Q: The target is a halobacterial output domain-containing protein from Haloprofundus: MLQDGTRVQYFSYDPTSDEWVTVAVVEAVAAAKNADMNDLPPLYETGIDPDALEDLFDGVTPWSFSFPYAGRTVLIEGDGTVCVENSTN

The starting minibinder has 67 residues: SVVKEKTIDGVTARLYDDGTLEVEVDGEIFSLHLEPEIAAELLYKLTKNKGIQGATIKRALKELENQ

This is the structural model for those sequences.
Amino acid sequence: MLQDGTRVQYFSYDPTSDEWVTVAVVEAVAAAKNADMNDLPPLYETGIDPDALEDLFDGVTPWSFSFPYAGRTVLIEGDGTVCVENSTN
Amino acid sequence: SVVKEKTIDGVTARLYDDGTLEVEVDGEIFSLHLEPEIAAELLYKLTKNKGIQGATIKRALKELENQ
């Protein structure tokens, strides 16, 4: 099921690249909201430790992690999938 | 569905039947799914910047695990 009653947008982040996952998240949410990255709240306001998030990608097991950011729910998976969910329409 | 739940000082930790581990603090929900032996420690590390609530998160996760 690619869609439900909530709009979900999919983005891809390459964890082997030199791009930081925090930048990838902000880019994905900006794209999902059709907004400039500079207009989004800083990711640190979520309370997420960005180093811990990077360390998840160094692990060897499948994982997924979700958190609220900028009025959306963001889901990140170990393969680099980033999903941005609109909580309301 | 929720298998276990523990609330301490407004922080709620939940374990779901698919192995997902969740904390809710001030209406904000953080969820992690991975190997259960290390999930609680990693979810704490991911959320430790929630100010003083970080210590409460750690305790709620530990007490949930002890159920």
């Amino acid at each position: 099921m690619l869609q439900d009653g909530t709009r979900v947008q999919y983005f891809s982040y390459d964890p082997t690249s030199d791009e930081w996952v925090t930048v990838a998240v902000v880019e994905a949410v900006a794209a999902a909201k059709n907004a400039d990255m500079n207009d989004l709240p800083p990711l640190y306001e979520t309370g997420i430790d960005p180093d811990a998030l990077e360390d998840l990608f160094d692990g060897v097991t499948p994982w997924s992690f979700s958190f609220p950011y900028a009025g959306r729910t963001v889901l990140i998976e170990g393969d680099g999938t980033v999903c941005v969910e609109n909580s309301t329409n | 569905s929720v298998v276990k739940e523990k609330t301490i000082d407004g922080v709620t930790a939940r374990l779901y039947d698919d192995g997902t581990l969740e904390v809710e603090v001030d209406g904000e929900i953080f969820s992690l799914h991975l190997e259960p032996e290390i999930a609680a420690e990693l979810l704490y590390k991911l959320t430790k910047n929630k100010g003083i609530q970080g210590a409460t998160i750690k305790r709620a996760l530990k007490e949930l695990e002890n159920q």

Where do they meet?

A: Binder strand 4 pairs with the backbone of target Ser64 and Ser66, while binder Leu46, in helix 1, rests against target Ala52, Leu53, Leu56 and Phe65. The binder's next loop meets target Gly47 and Asp49. All structures here, and all gains, losses and ties, are computed estimates rather than measurements.

Q: The first round puts serine in place of Leu32 and leucine in place of His33, in binder strand 4. What happens?

A: Predicted affinity decreases. Leu32's packing against target Phe65 and His33's backbone hydrogen bond to target Ser64 give way to an uncertain pose, and neither edit can be blamed alone. The start remains the reference, the best design so far, on which each round builds.

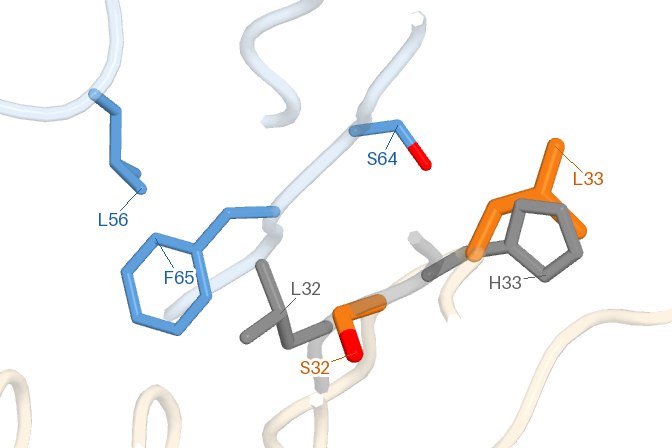
Serine in place of Leu32 and leucine in place of His33, with old side chains gray, new ones orange, and target Leu56, Ser64 and Phe65 blue. These views use one predicted model apiece and draw its polar contacts as dashes; some don't hold up in repeat predictions, and the text doesn't count them.

Q: What about alanine in place of Ser31, on that strand?

A: The calculation favors it, and it enters the reference. Both residues make the same backbone hydrogen bond to target Ser66, so the hydroxyl seems dispensable, though the contacts don't explain the gain.

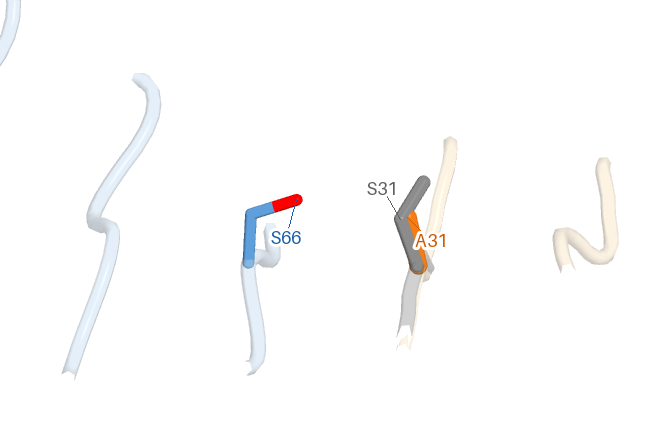
Alanine in place of Ser31, with target Ser66.

Q: And aspartate in place of Glu35, in the following binder loop?

A: Computed binding goes down sharply. Glutamate lies against target Thr61 in the reference, whereas the variant cannot be placed reliably. The charge is unchanged, so the shorter reach may matter.

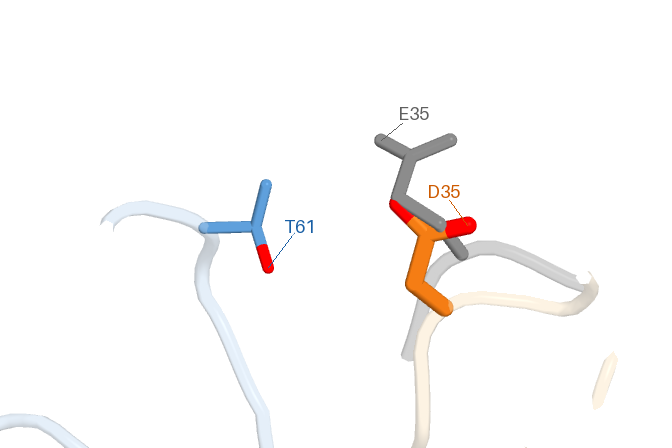
Aspartate in place of Glu35, overlaid on the earlier pose, with target Thr61.

Q: How does histidine in place of Asn49 fare, in the loop after binder helix 1?

A: It is predicted to be very harmful. Asparagine touches target Gly47 and Asp49, with a backbone hydrogen bond to the glycine. Histidine yields no dependable pose, perhaps because its ring fits this loop poorly.

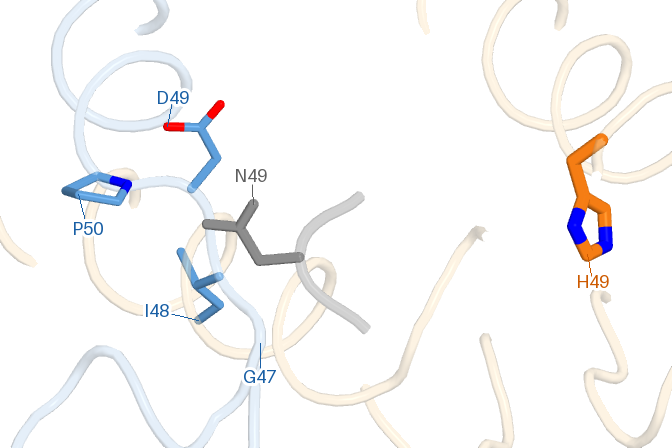
Histidine in place of Asn49, overlaid on the earlier pose, with target Gly47 through Pro50.

Q: And serine in place of Asn49?

A: Predicted affinity decreases. Serine only grazes target Gly47 and Asp49, and the backbone bond disappears. It may be too small to sit as asparagine does.

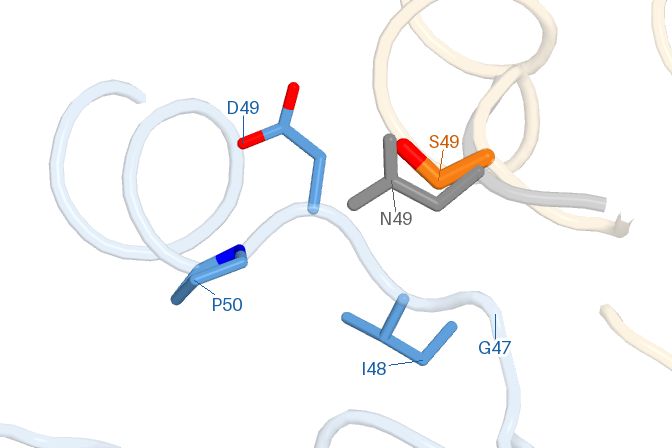
Serine in place of Asn49, with target Gly47 through Pro50.

Q: What of proline in place of Leu32 together with phenylalanine in place of Glu35?

A: The pair is strongly disfavored by the calculation. The old residues contact target Phe65 and Thr61, respectively; the variant has no trustworthy pose. Proline lacks a backbone NH and often disrupts strands, but either edit could be responsible.

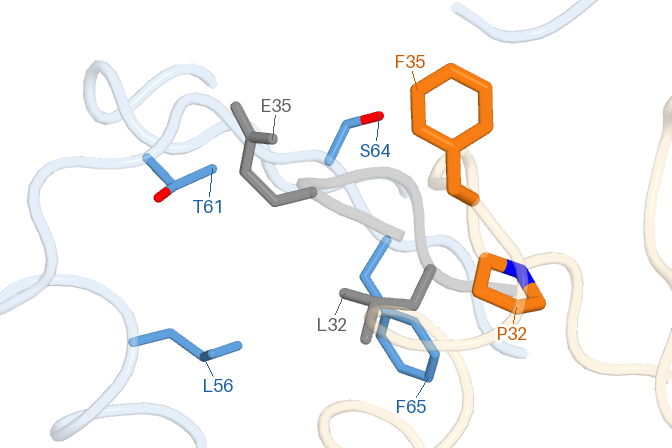
Proline in place of Leu32 and phenylalanine in place of Glu35, with target Leu56, Thr61, Ser64 and Phe65.

Q: In binder helix 1, what does isoleucine in place of Leu46 do?

A: Computed binding goes down. Isoleucine keeps the backbone bond to target Asp49 and most of the packing, but trades target Leu53 for Ile48. Binder Asn49 also loses its bond to target Gly47. Branching nearer the backbone may suit this hydrophobic patch less well.

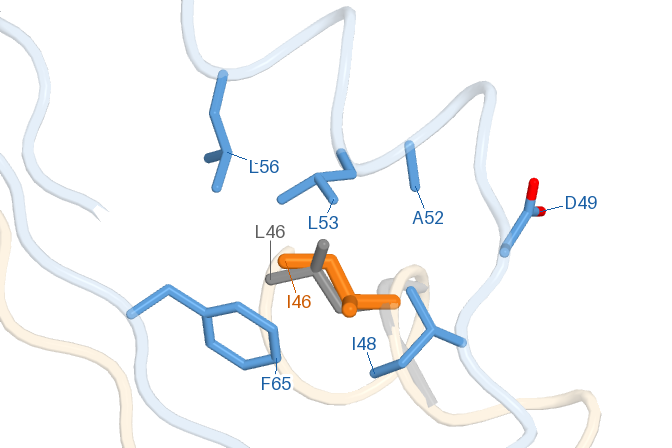
Isoleucine in place of Leu46, with target Ile48, Asp49, Ala52, Leu53, Leu56 and Phe65.

Q: And phenylalanine in place of Leu32?

A: Predicted affinity decreases greatly. The ring still meets target Phe65, and binder Leu42 gains target Ala52 and Leu56. However, binder Glu35 leaves target Thr61, binder Leu46 leaves target Leu56, and binder Asn49 loses its backbone bond. The extra bulk plausibly unsettles the surrounding interface.

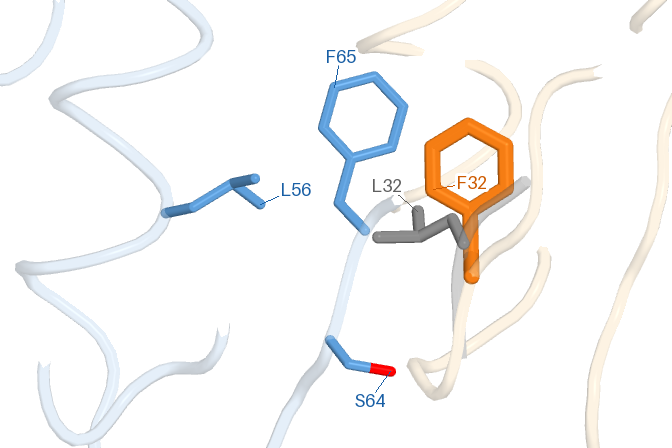
Phenylalanine in place of Leu32, with target Leu56, Ser64 and Phe65.

Q: How about methionine in place of Glu28, earlier in binder strand 4?

A: It is predicted to be harmful. The pose shifts, and this position moves from target Pro68 to Phe65 and Phe67. Binder Ile29 gains a backbone bond to target Ser66, but binder Phe30 exchanges target Ile48, Phe67 and Pro68 for Leu56 and Trp63, apparently a poorer arrangement.

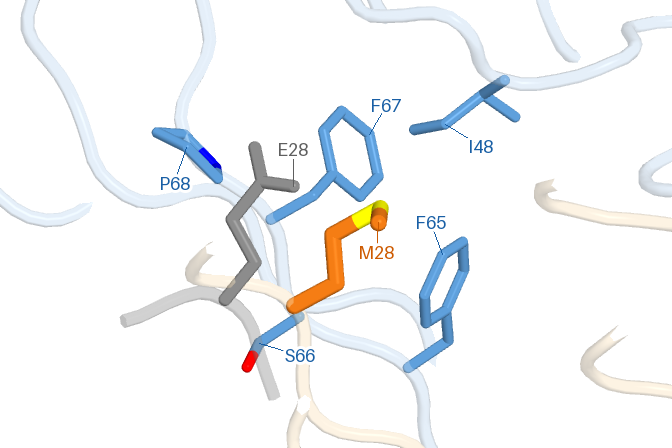
Methionine in place of Glu28, with the old binder overlaid on the new pose and target Ile48 and Phe65 through Pro68.

Q: What does aspartate in place of Asn49 give?

A: Computed binding goes down steeply. Asparagine's contacts with target Gly47 and Asp49 give way to an unreliable pose. Repulsion from target Asp49 could contribute, but histidine and serine also lose, suggesting a preference for asparagine's shape and neutral amide.

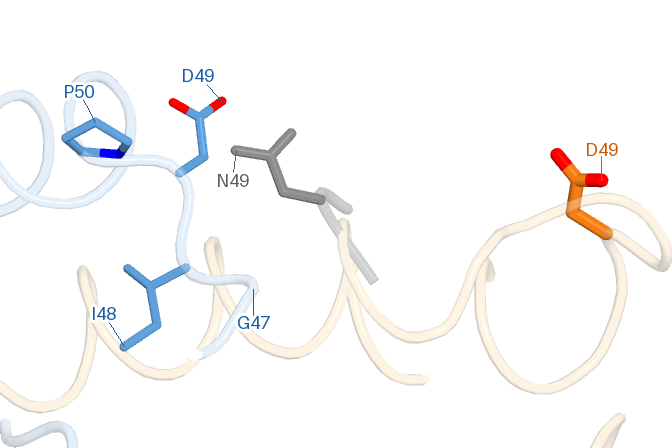
Aspartate in place of binder Asn49, overlaid on the earlier pose, with target Gly47 through Pro50.

Q: And methionine in place of Leu34, in the loop after binder strand 4?

A: This edit is predicted to be helpful and joins Ala31 in the reference. Both side chains lean on target Trp63, though flexible methionine may fit the ring better. Binder Asn49 and Lys50 lose their hold on target Gly47, backbone bond included, so that bond seems inessential.

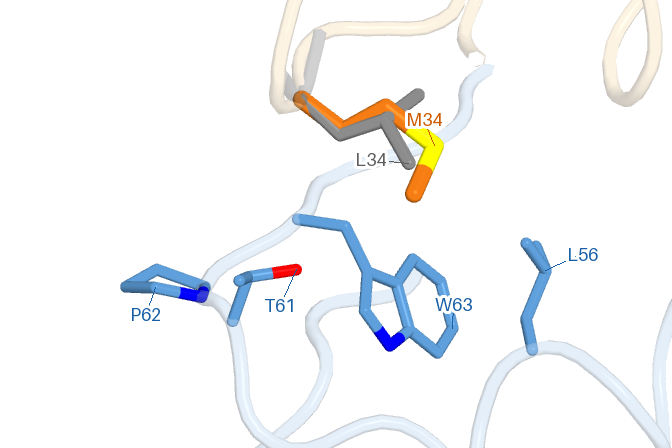
Methionine in place of Leu34, with target Leu56, Thr61, Pro62 and Trp63.

Q: What about threonine in place of Ala31?

A: It is predicted to be harmless but about level, so the reference keeps alanine. Threonine retains the backbone bond to target Ser66 and adds another hydrogen bond to it, without evident benefit.

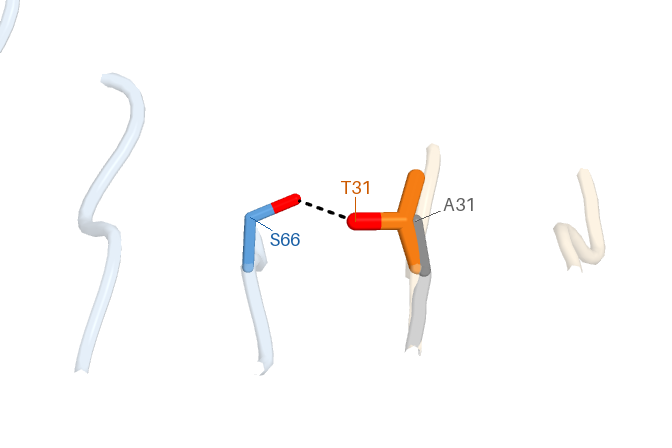
Threonine in place of Ala31, with target Ser66.

Q: And tyrosine in place of Lys48, just after binder helix 1?

A: The calculation disfavors it. Lysine forms a salt bridge with target Asp49, while uncharged tyrosine only skims target Gly47 and Asp49. Binder Asn49 regains target Gly47 and bonds to target Ile48's backbone, which apparently cannot replace the charge pair.

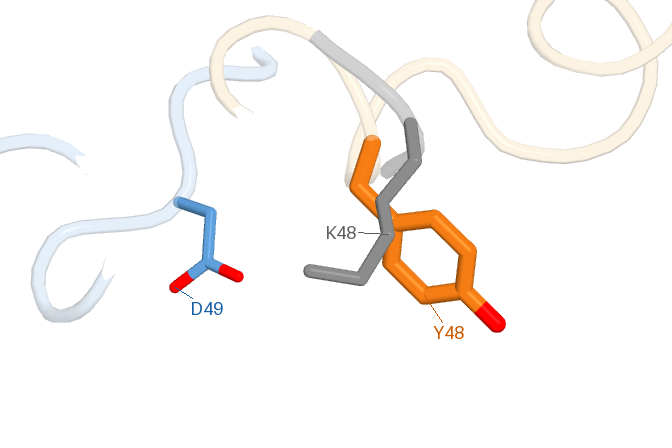
Tyrosine in place of Lys48, with target Asp49.

Q: What comes of isoleucine in place of Thr47, at that helix's end?

A: Predicted affinity increases, making this the new reference. Either residue merely brushes target Gly47, but binder Met34 now reaches target Thr61, so the benefit may be indirect.

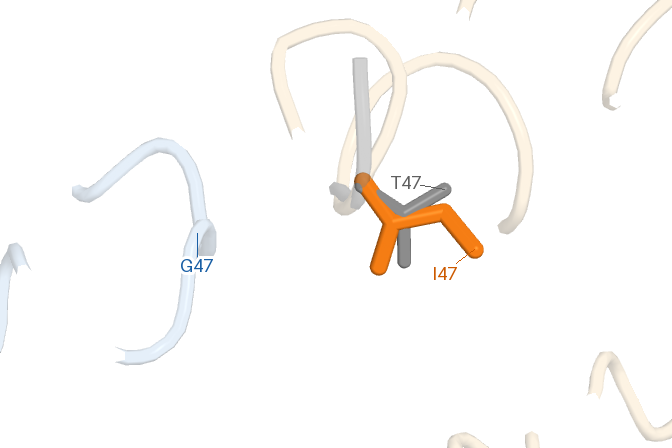
Isoleucine in place of binder Thr47, with target Gly47.

Q: And phenylalanine in place of Ile29, in binder strand 4?

A: Computed binding is essentially unchanged, and the reference stands. Neither residue has much contact with target Ser66, Phe67 or Pro68. Binder Phe30 loses target Phe65 at no apparent net cost.

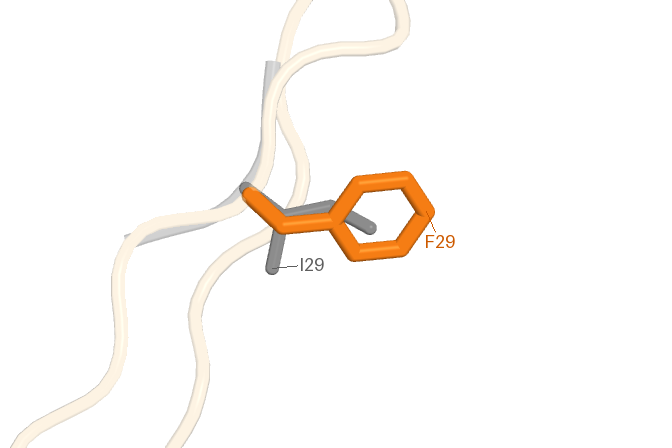
Phenylalanine in place of Ile29, with no target residue near enough to draw.

Q: How does tyrosine in place of Lys45 do, in binder helix 1?

A: It is heavily disfavored by the calculation. Lysine has only marginal contact with target Asp49 and Ala52, yet tyrosine leaves the pose unresolved. Such light contacts don't explain so large a loss.

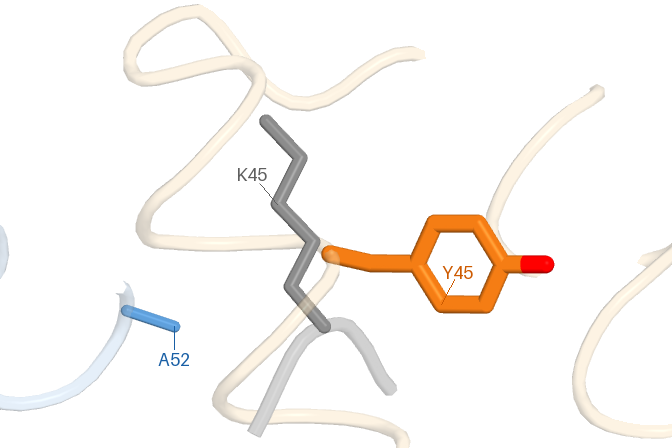
Tyrosine in place of Lys45, with target Ala52.

Q: What about leucine in place of Ile38 with alanine in place of Leu42, in the same helix?

A: Computed binding goes up, and the reference takes both. Before and after, binder position 38 scarcely reaches target Thr61, and likewise position 42 target Leu56. The contacts offer no explanation, and neither edit earns the credit alone.

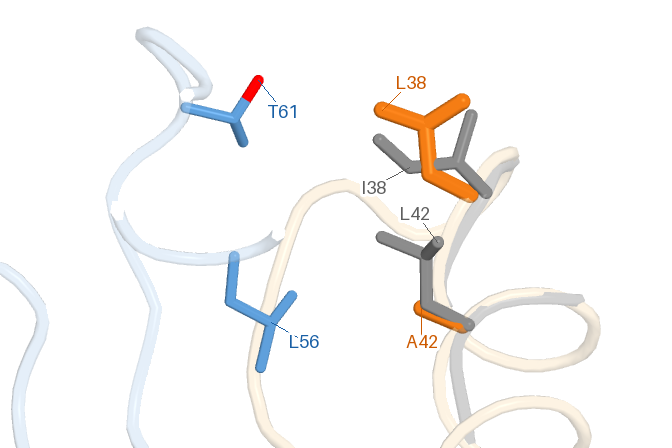
Leucine in place of Ile38 and alanine in place of Leu42, with target Leu56 and Thr61.

Q: Which design is best overall?

A: The one carrying Ala31, Met34, Leu38, Ala42 and Ile47. Its interface is confidently modelled, and the calculation favors it far above the start: SVVKEKTIDGVTARLYDDGTLEVEVDGEIFALHMEPELAAEALYKLIKNKGIQGATIKRALKELENQ

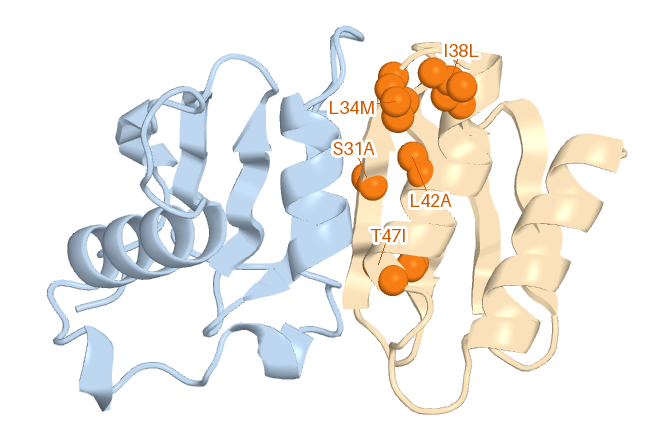
The final complex, with the target pale blue, the binder pale orange and side chains that differ from the start as orange spheres.

Q: So what does this target want from a binder?

A: The predictions favor a strand whose positions 31 and 33 pair with the backbone of target Ser66 and Ser64, supported by well-fitted hydrophobic side chains. The binder's aromatic Phe30 covers target Ile48, Phe65, Phe67 and Pro68; its Leu32 meets target Phe65; its flexible Met34 spans target Leu56, Thr61 and Trp63. Binder Leu46 fills the patch around target Leu53, and positive Lys48 on the binder pairs with target Asp49.

They also favor keeping binder Glu28, Glu35, Lys45 and Asn49, with alanine or threonine at 31, isoleucine at 47, and Leu38 and Ala42 together. They argue against aromatic bulk at binder positions 32, 45 and 48, isoleucine at 46, and aspartate at 35 or 49.